Antibody Fv substitutions at the surface of a LuxR-type helix-turn-helix protein

A helical arginine, contacted by an isoleucine from VH and a phenylalanine from VL, marks the site where the starting antibody meets its target, an HTH luxR-type domain-containing protein from Enterobacterales. Every structure and outcome here reflects a computed view of the interface, not a laboratory measurement.

Target sequence: MLNSFQSWPLRSLFPELSESQFRAAALYALGTSNREAASICCITESAIKKHLARSREALGLEDLASLRTLFNCRMLAGLYATIAELPSKSNPAVLSAV

Starting design: VH: QVQLVQSGAEVKKPGSSVKVSCKASGGTLSDSVISWVRQAPGQGLEWMGWIDLDDGQTNYAQKFQGRVIITADESSNTAYMELNSLKSEDTAVYYCAKDLPEDDDDDDDITGLAMDIWGQGTMVTVSS VL: DIVLTQTPLSLPVSLGDQASISCRSSQSVVDFFGNTLVHWYLQKPGQSPKLLIYKISNRASGVPDRFSGSGSGTDFTLKISRVEAEDLGVYFCSQVGENPEHTFGAGTKLELK

The predicted pose of the binder on its target:
Amino acid sequence: MLNSFQSWPLRSLFPELSESQFRAAALYALGTSNREAASICCITESAIKKHLARSREALGLEDLASLRTLFNCRMLAGLYATIAELPSKSNPAVLSAV
Amino acid sequence: QVQLVQSGAEVKKPGSSVKVSCKASGGTLSDSVISWVRQAPGQGLEWMGWIDLDDGQTNYAQKFQGRVIITADESSNTAYMELNSLKSEDTAVYYCAKDLPEDDDDDDDITGLAMDIWGQGTMVTVSS
Amino acid sequence: DIVLTQTPLSLPVSLGDQASISCRSSQSVVDFFGNTLVHWYLQKPGQSPKLLIYKISNRASGVPDRFSGSGSGTDFTLKISRVEAEDLGVYFCSQVGENPEHTFGAGTKLELK
């Protein structure tokens, strides 16, 4: 079961990408081979390659290394921005939501 | 609209092989995934394997691994399924099916290899 | 290996009835990104199967809106709001998993009482 990566909260960081393009880019950025990505996404390896190329094109990027860098940087910055907006203290609603 | 037309019915003896063809008309098989599914008389559907015509990659159900060979000829717009070492339990109708294409303009563009267009089926009878 | 269990195996109806067909998988069929590749097919007597619903709830082209699909996790349902004579036949659920490989349920025969 690989449900640990809920994509929808940070999905909005990539409005340029379709669902298939986002999934291919995310797996590529994690270092997943095209064969394993195809297996995880339940599609063919040729489809993964096409989605990955379309992801690069949709983001206006020259190569896959740039795609990996952009994807990871946006994801990390988005996570840090989300964390920085969490209440750190003196918020009873957050403290009671356990 | 793409249509898939399969080769005619065959009667085979045990131990022999059969090769069923699946020809597309009204469109191309290029960039399609063609699956083969069989149905024994009075039984349900059983997936056998597929071929991705973009790169020629194949995948076979474990039950048929070593006995089935799926090929395609893009120049004739035709896919083929060959089943070797036939047994009486291989008596079935054999279908080819083409996957549902993705819609890149749709937010939810993944179609999940759903089998959209089906051939008419080919009856293969294996009897002594 | 994933097993899809369809219930009922036979569903007698009168025309105009609502019909409901269940498909249960032996394990979760949700992929890494939350997609569930469960599809439904109808095979009318003497015909090839026909795609009705893909990815749980998406109607294929030309499928009437009286057909609807739903479900999550391991439990999936096909509903027909008002059965017509052209809807009679055998309904199969399927799933697509890793590598990608297909699995079919055993089928549910929708037939007149």

Numbering runs sequentially along each chain, without an antibody numbering scheme. Binder residues are marked VH or VL, and unmarked residues belong to the target. Each candidate is built on and compared with the current lead, initially the starting design.

Should VL E98R be made in CDR-L3, predicted recognition of the target improves. The glutamate only grazes Ser39 and Cys42, whereas the arginine forms a salt bridge with Glu36, hydrogen-bonds to Ser39 and rests against Ile40. Charge complementarity plausibly outweighs a lost backbone hydrogen bond from VL Asn99 to Ser39. This candidate becomes the current lead.

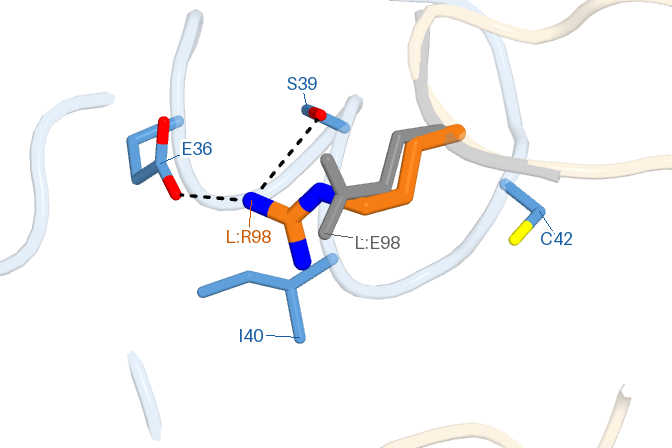
VL E98R, with the old side chain gray, the new one orange, and target Glu36, Ser39, Ile40 and Cys42 blue. Here and below, any dashes link polar atoms that lie close in one sampled model; the text counts only contacts that most of the models share.

For VH L113M/VL N99G, the computed verdict is beneficial. In CDR-H3, the leucine scarcely reaches Cys42 and Ile43, while the longer, flexible methionine settles against Ile43. In CDR-L3, glycine gives up the asparagine's marginal contact with Ser39. Neither substitution can be credited alone, and both are carried forward.

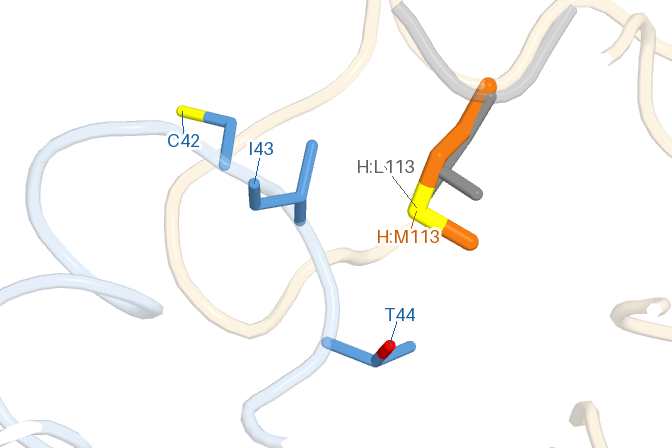
VH L113M beside target Cys42, Ile43 and Thr44.

VH D103L/VL F33Y leaves the predicted hold on the target far looser, and the complex cannot be modelled reliably. In the current lead, VH Asp103 in CDR-H3 has no stable partner, but VL Phe33 in CDR-L1 lies against Leu2, Arg23 and Leu27. A hydroxyl may suit that largely nonpolar patch poorly, although the new leucine could also be responsible.

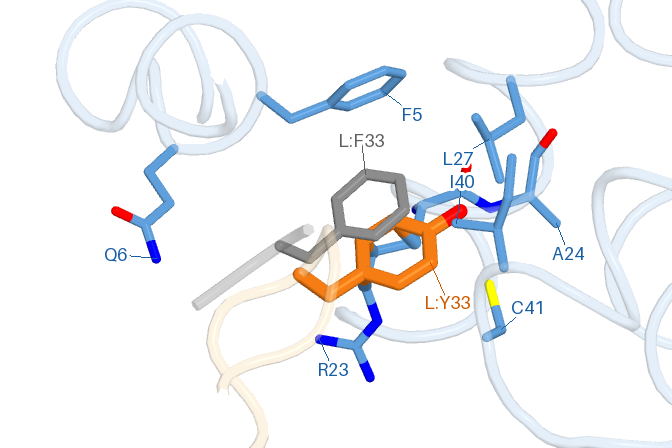
VL F33Y among target Phe5, Arg23, Leu27 and Ile40.

In the VH D103Y/I110T variant, modelled recognition is much poorer, with no dependable binding arrangement. VH Ile110 in CDR-H3 covers Glu19, Ser20 and Arg23, which a smaller, polar threonine may do less well. Replacing VH Asp103 again confounds the interpretation.

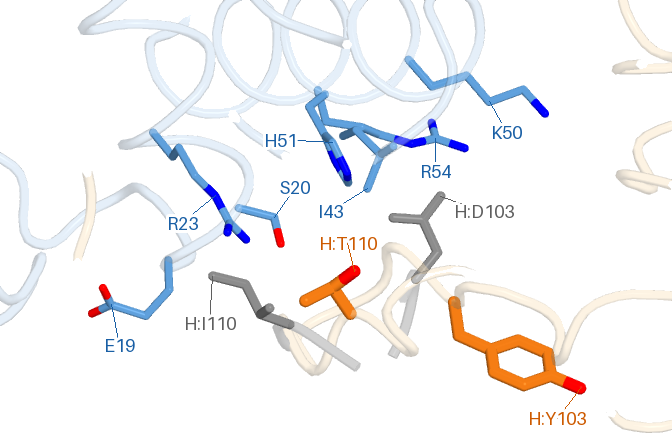
VH D103Y/I110T with target Glu19, Ser20, Arg23, His51 and Arg54.

Should VH W50T/VL F33N be introduced, recognition is expected to deteriorate sharply. The substitutions remove the CDR-H2 indole lying on Thr44 and the CDR-L1 ring lying on Leu2, Arg23 and Leu27. No reliable pose emerges, perhaps because small polar groups cannot replace these broad surfaces.

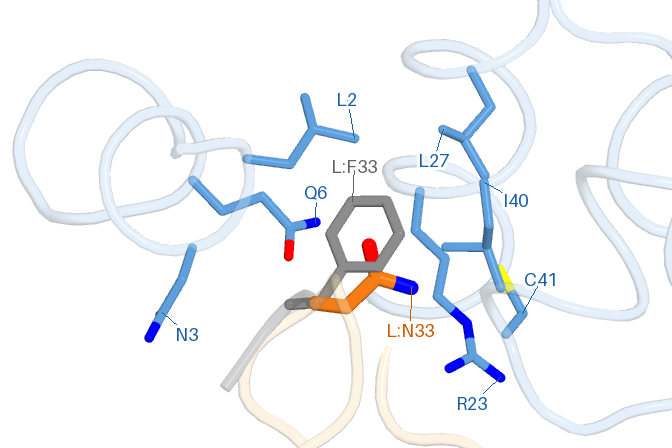
VL F33N, overlaid on the earlier design's pose, near target Leu2, Arg23 and Leu27.

For VL F32I/P100S, the predicted effect is beneficial. In CDR-L1, the phenylalanine brushes the target's N-terminus and Ile40, whereas isoleucine makes fuller contact with Ile40. In CDR-L3, proline rests on Cys42 and Ile43; serine keeps the Cys42 contact and hydrogen-bonds to the backbone of Ala38 and Ile43.

The VL Gly99 backbone also gains hydrogen bonds with Ser39, possibly because removing proline frees the loop, while VH Glu102 loses its bond to Ser20. Both substitutions enter the current lead, their separate contributions unresolved.

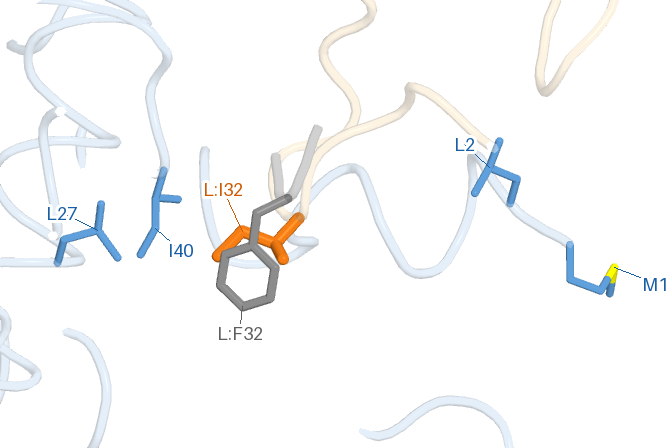
VL F32I with target Met1, Leu2, Leu27 and Ile40.

VH D108P/T111D, in CDR-H3, leaves the modelled hold looser. Proline contacts Ser18, whereas VH Asp108 contacts Glu19. The new VH Asp111, replacing an unengaged threonine, hydrogen-bonds to Ser20 and His51, pairs with Arg23 and touches Ile43. However, hydrogen bonds from VH Glu102 to His51 and between the VH Asp107 and Glu19 backbones disappear, suggesting that the rearranged loop loses more than it gains.

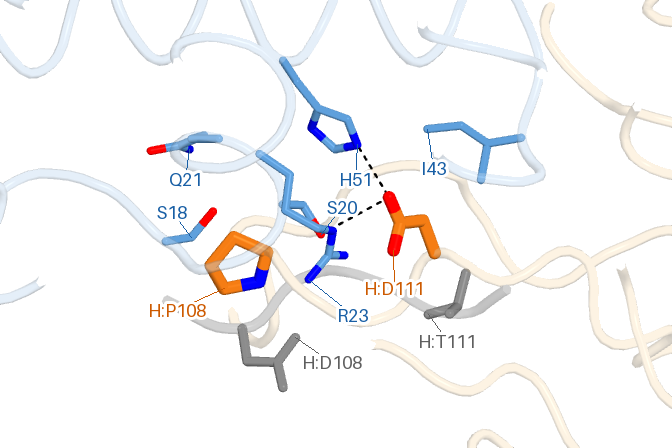
VH D108P/T111D near target Ser18, Ser20, Arg23 and His51, with the old binder overlaid on the new pose.

In the VH D108P/VL I56V variant, predicted recognition is far poorer. Proline trades the Glu19 contact for a glancing one with Ser18, and CDR-H3 loses hydrogen bonds to Ser18, Glu19 and His51. VL position 56, in CDR-L2, makes no lasting target contact with either side chain.

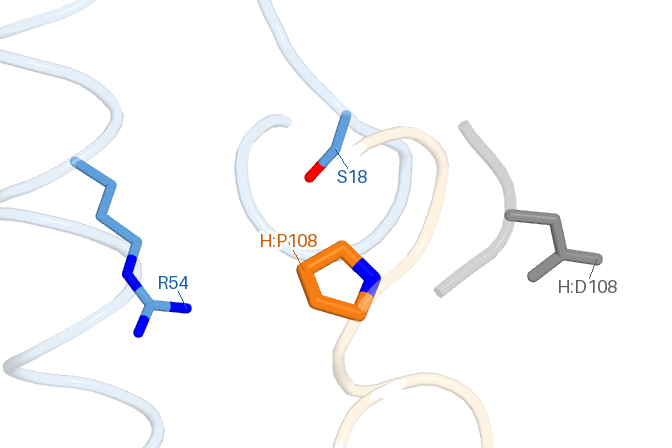
VH D108P near target Ser18 and Arg54, with the old binder overlaid on the new pose.

Should VH T111D/VL I56V be made, computed recognition deteriorates greatly. The aspartate reaches Ile43 and His51, which threonine does not, but the existing CDR-H3 hydrogen bonds to Ser18, Glu19 and His51 are again lost. The valine remains unengaged, so any effect it has is presumably indirect.

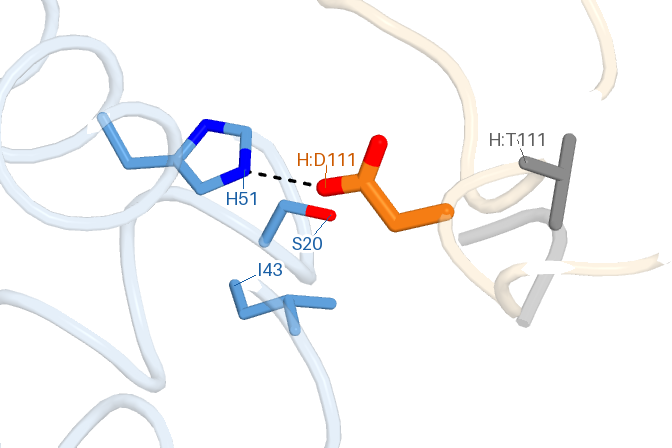
VH T111D with target Ser20, Ile43 and His51.

For VH D54Y, in CDR-H2, the computed verdict is strongly detrimental. Both aspartate and tyrosine lie against Ser46, while VL Phe33 loses a contact with Trp8. Added bulk or lost charge might shift the antibody, but the local contacts do not explain so large a decline.

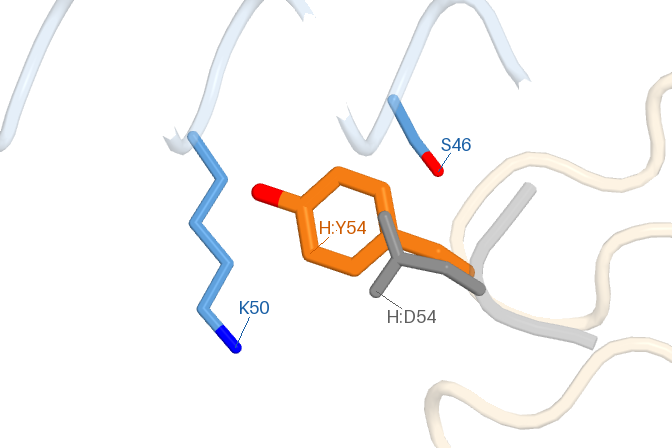
VH D54Y beside target Ser46 and Lys50.

VH D108P alone leaves the predicted hold much looser. The position's Glu19 contact vanishes, along with the backbone bond from VH Asp107 to Glu19 and the bonds from VH Asp109 to Ser18 and the Ser20 backbone. Proline's constrained backbone probably prevents its neighbours from aligning with the target.

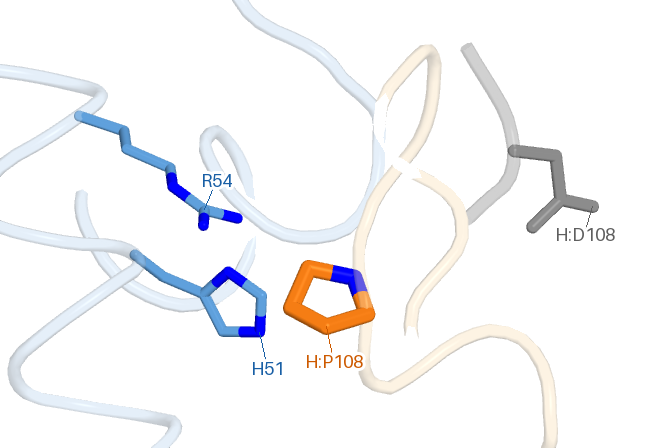
VH D108P with target His51 and Arg54, the old binder overlaid on the new pose.

In the VH T111D/VL V30A variant, modelled recognition is poorer. The aspartate adds contacts with Ser20, Ile43 and His51, while VH Asp107 leaves Glu19 for His51 and Arg54. The bonds from VH Glu102 to His51 and VH Asp109 to Ser18 are lost. Neither valine nor alanine at VL position 30, in CDR-L1, consistently meets the target.

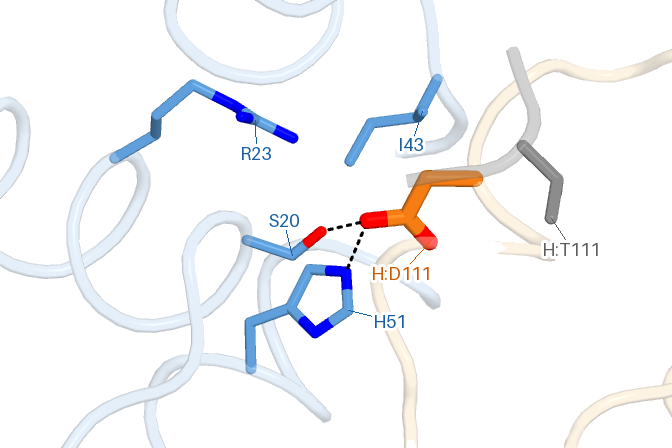
VH T111D among target Ser20, Arg23, Ile43 and His51.

Should VH D109G/VL F33V be introduced, recognition is predicted to deteriorate severely. Glycine forfeits the aspartate's hydrogen bonds to Ser18 and Ser20. Valine meets Phe5 and Arg23, whereas the phenylalanine spans Trp8, Arg23, Ala26 and Leu27. Either the polar loss or the reduced hydrophobic cover could account for the decline.

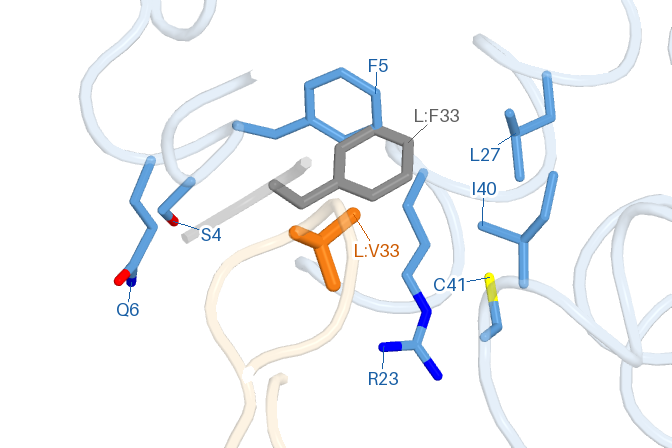
VL F33V near target Phe5, Arg23, Leu27 and Ile40.

For VH T111D alone, the predicted effect is detrimental. Unlike threonine, aspartate hydrogen-bonds to Ser20 and His51, forms a salt bridge with Arg23 and contacts Ile43. Yet VH Glu102, VH Asp107 and VH Asp109 lose their respective bonds to His51, Glu19 and Ser18. Another carboxylate in this acidic loop appears to compete with an established network.

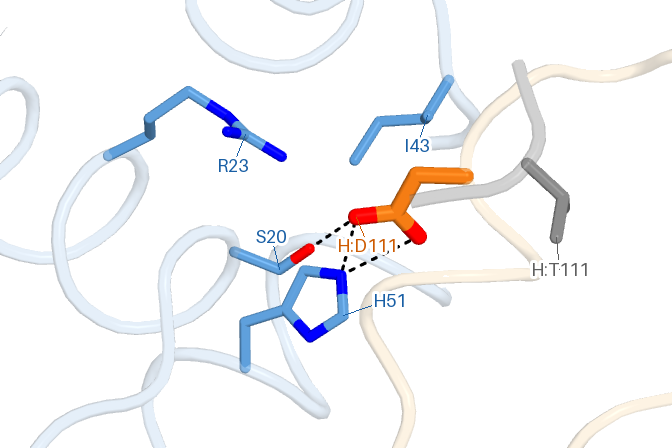
VH T111D near target Ser20, Arg23, Ile43 and His51, with the old binder overlaid on the new pose.

VH D107T/D108I leaves the computed hold far looser, with no trustworthy placement of the antibody. Both aspartates engage Glu19 in the current lead, the first through its backbone. Their beta-branched replacements may disfavor the loop shape needed there, and they also remove negative charge.

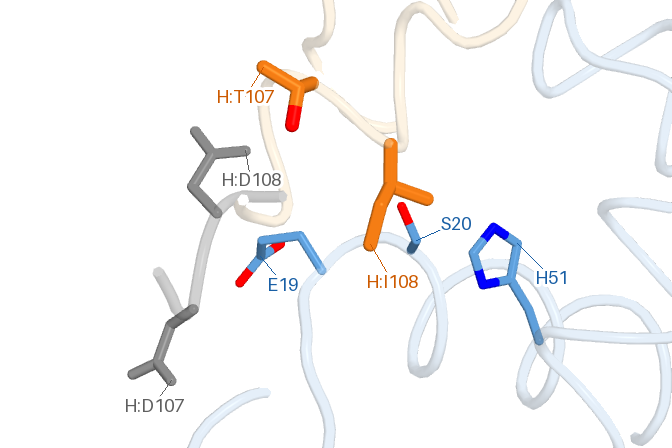
VH D107T/D108I, overlaid on the earlier design's pose, near target Glu19, Ser20 and His51.

The best design overall carries VH L113M and VL F32I/E98R/N99G/P100S. It is predicted to be far better than the start, although its modelled interface is only moderately confident.

Final design: VH: QVQLVQSGAEVKKPGSSVKVSCKASGGTLSDSVISWVRQAPGQGLEWMGWIDLDDGQTNYAQKFQGRVIITADESSNTAYMELNSLKSEDTAVYYCAKDLPEDDDDDDDITGMAMDIWGQGTMVTVSS VL: DIVLTQTPLSLPVSLGDQASISCRSSQSVVDIFGNTLVHWYLQKPGQSPKLLIYKISNRASGVPDRFSGSGSGTDFTLKISRVEAEDLGVYFCSQVGRGSEHTFGAGTKLELK

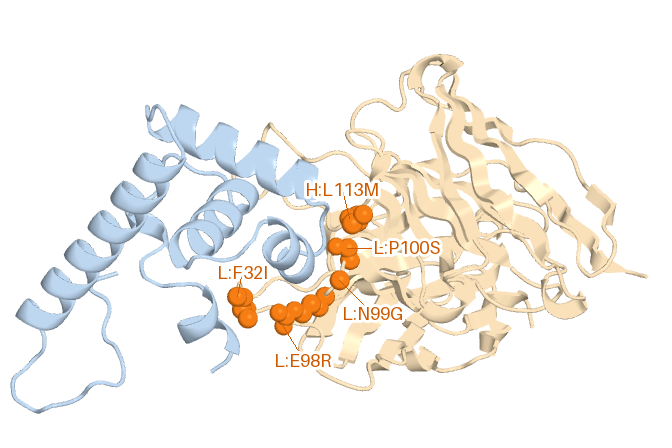
The final complex, with the target pale blue, the binder pale orange and side chains that differ from the start as orange spheres.

Along Glu36 to Ile43, the predictions favor a long cation at VL 98, aliphatic side chains at VL 32 and VH 113, and small residues at VL 99 and 100 that permit backbone hydrogen bonding. Of these, only the arginine is tested alone. They also favor keeping VL Phe33 and VH Ile110 around Arg23 and VH Trp50 on Thr44, though this evidence comes from paired substitutions. Nearby, VH Asp52, never varied, hydrogen-bonds to Thr44 and Ser46, and VH 54 prefers aspartate to tyrosine.

In CDR-H3, the predictions favor preserving VH Glu102 against His51 and the aspartates at VH 107 to 109 against Ser18 to Ser20. They argue against proline at VH 108 and aspartate at VH 111, whose new contacts come at the expense of existing hydrogen bonds.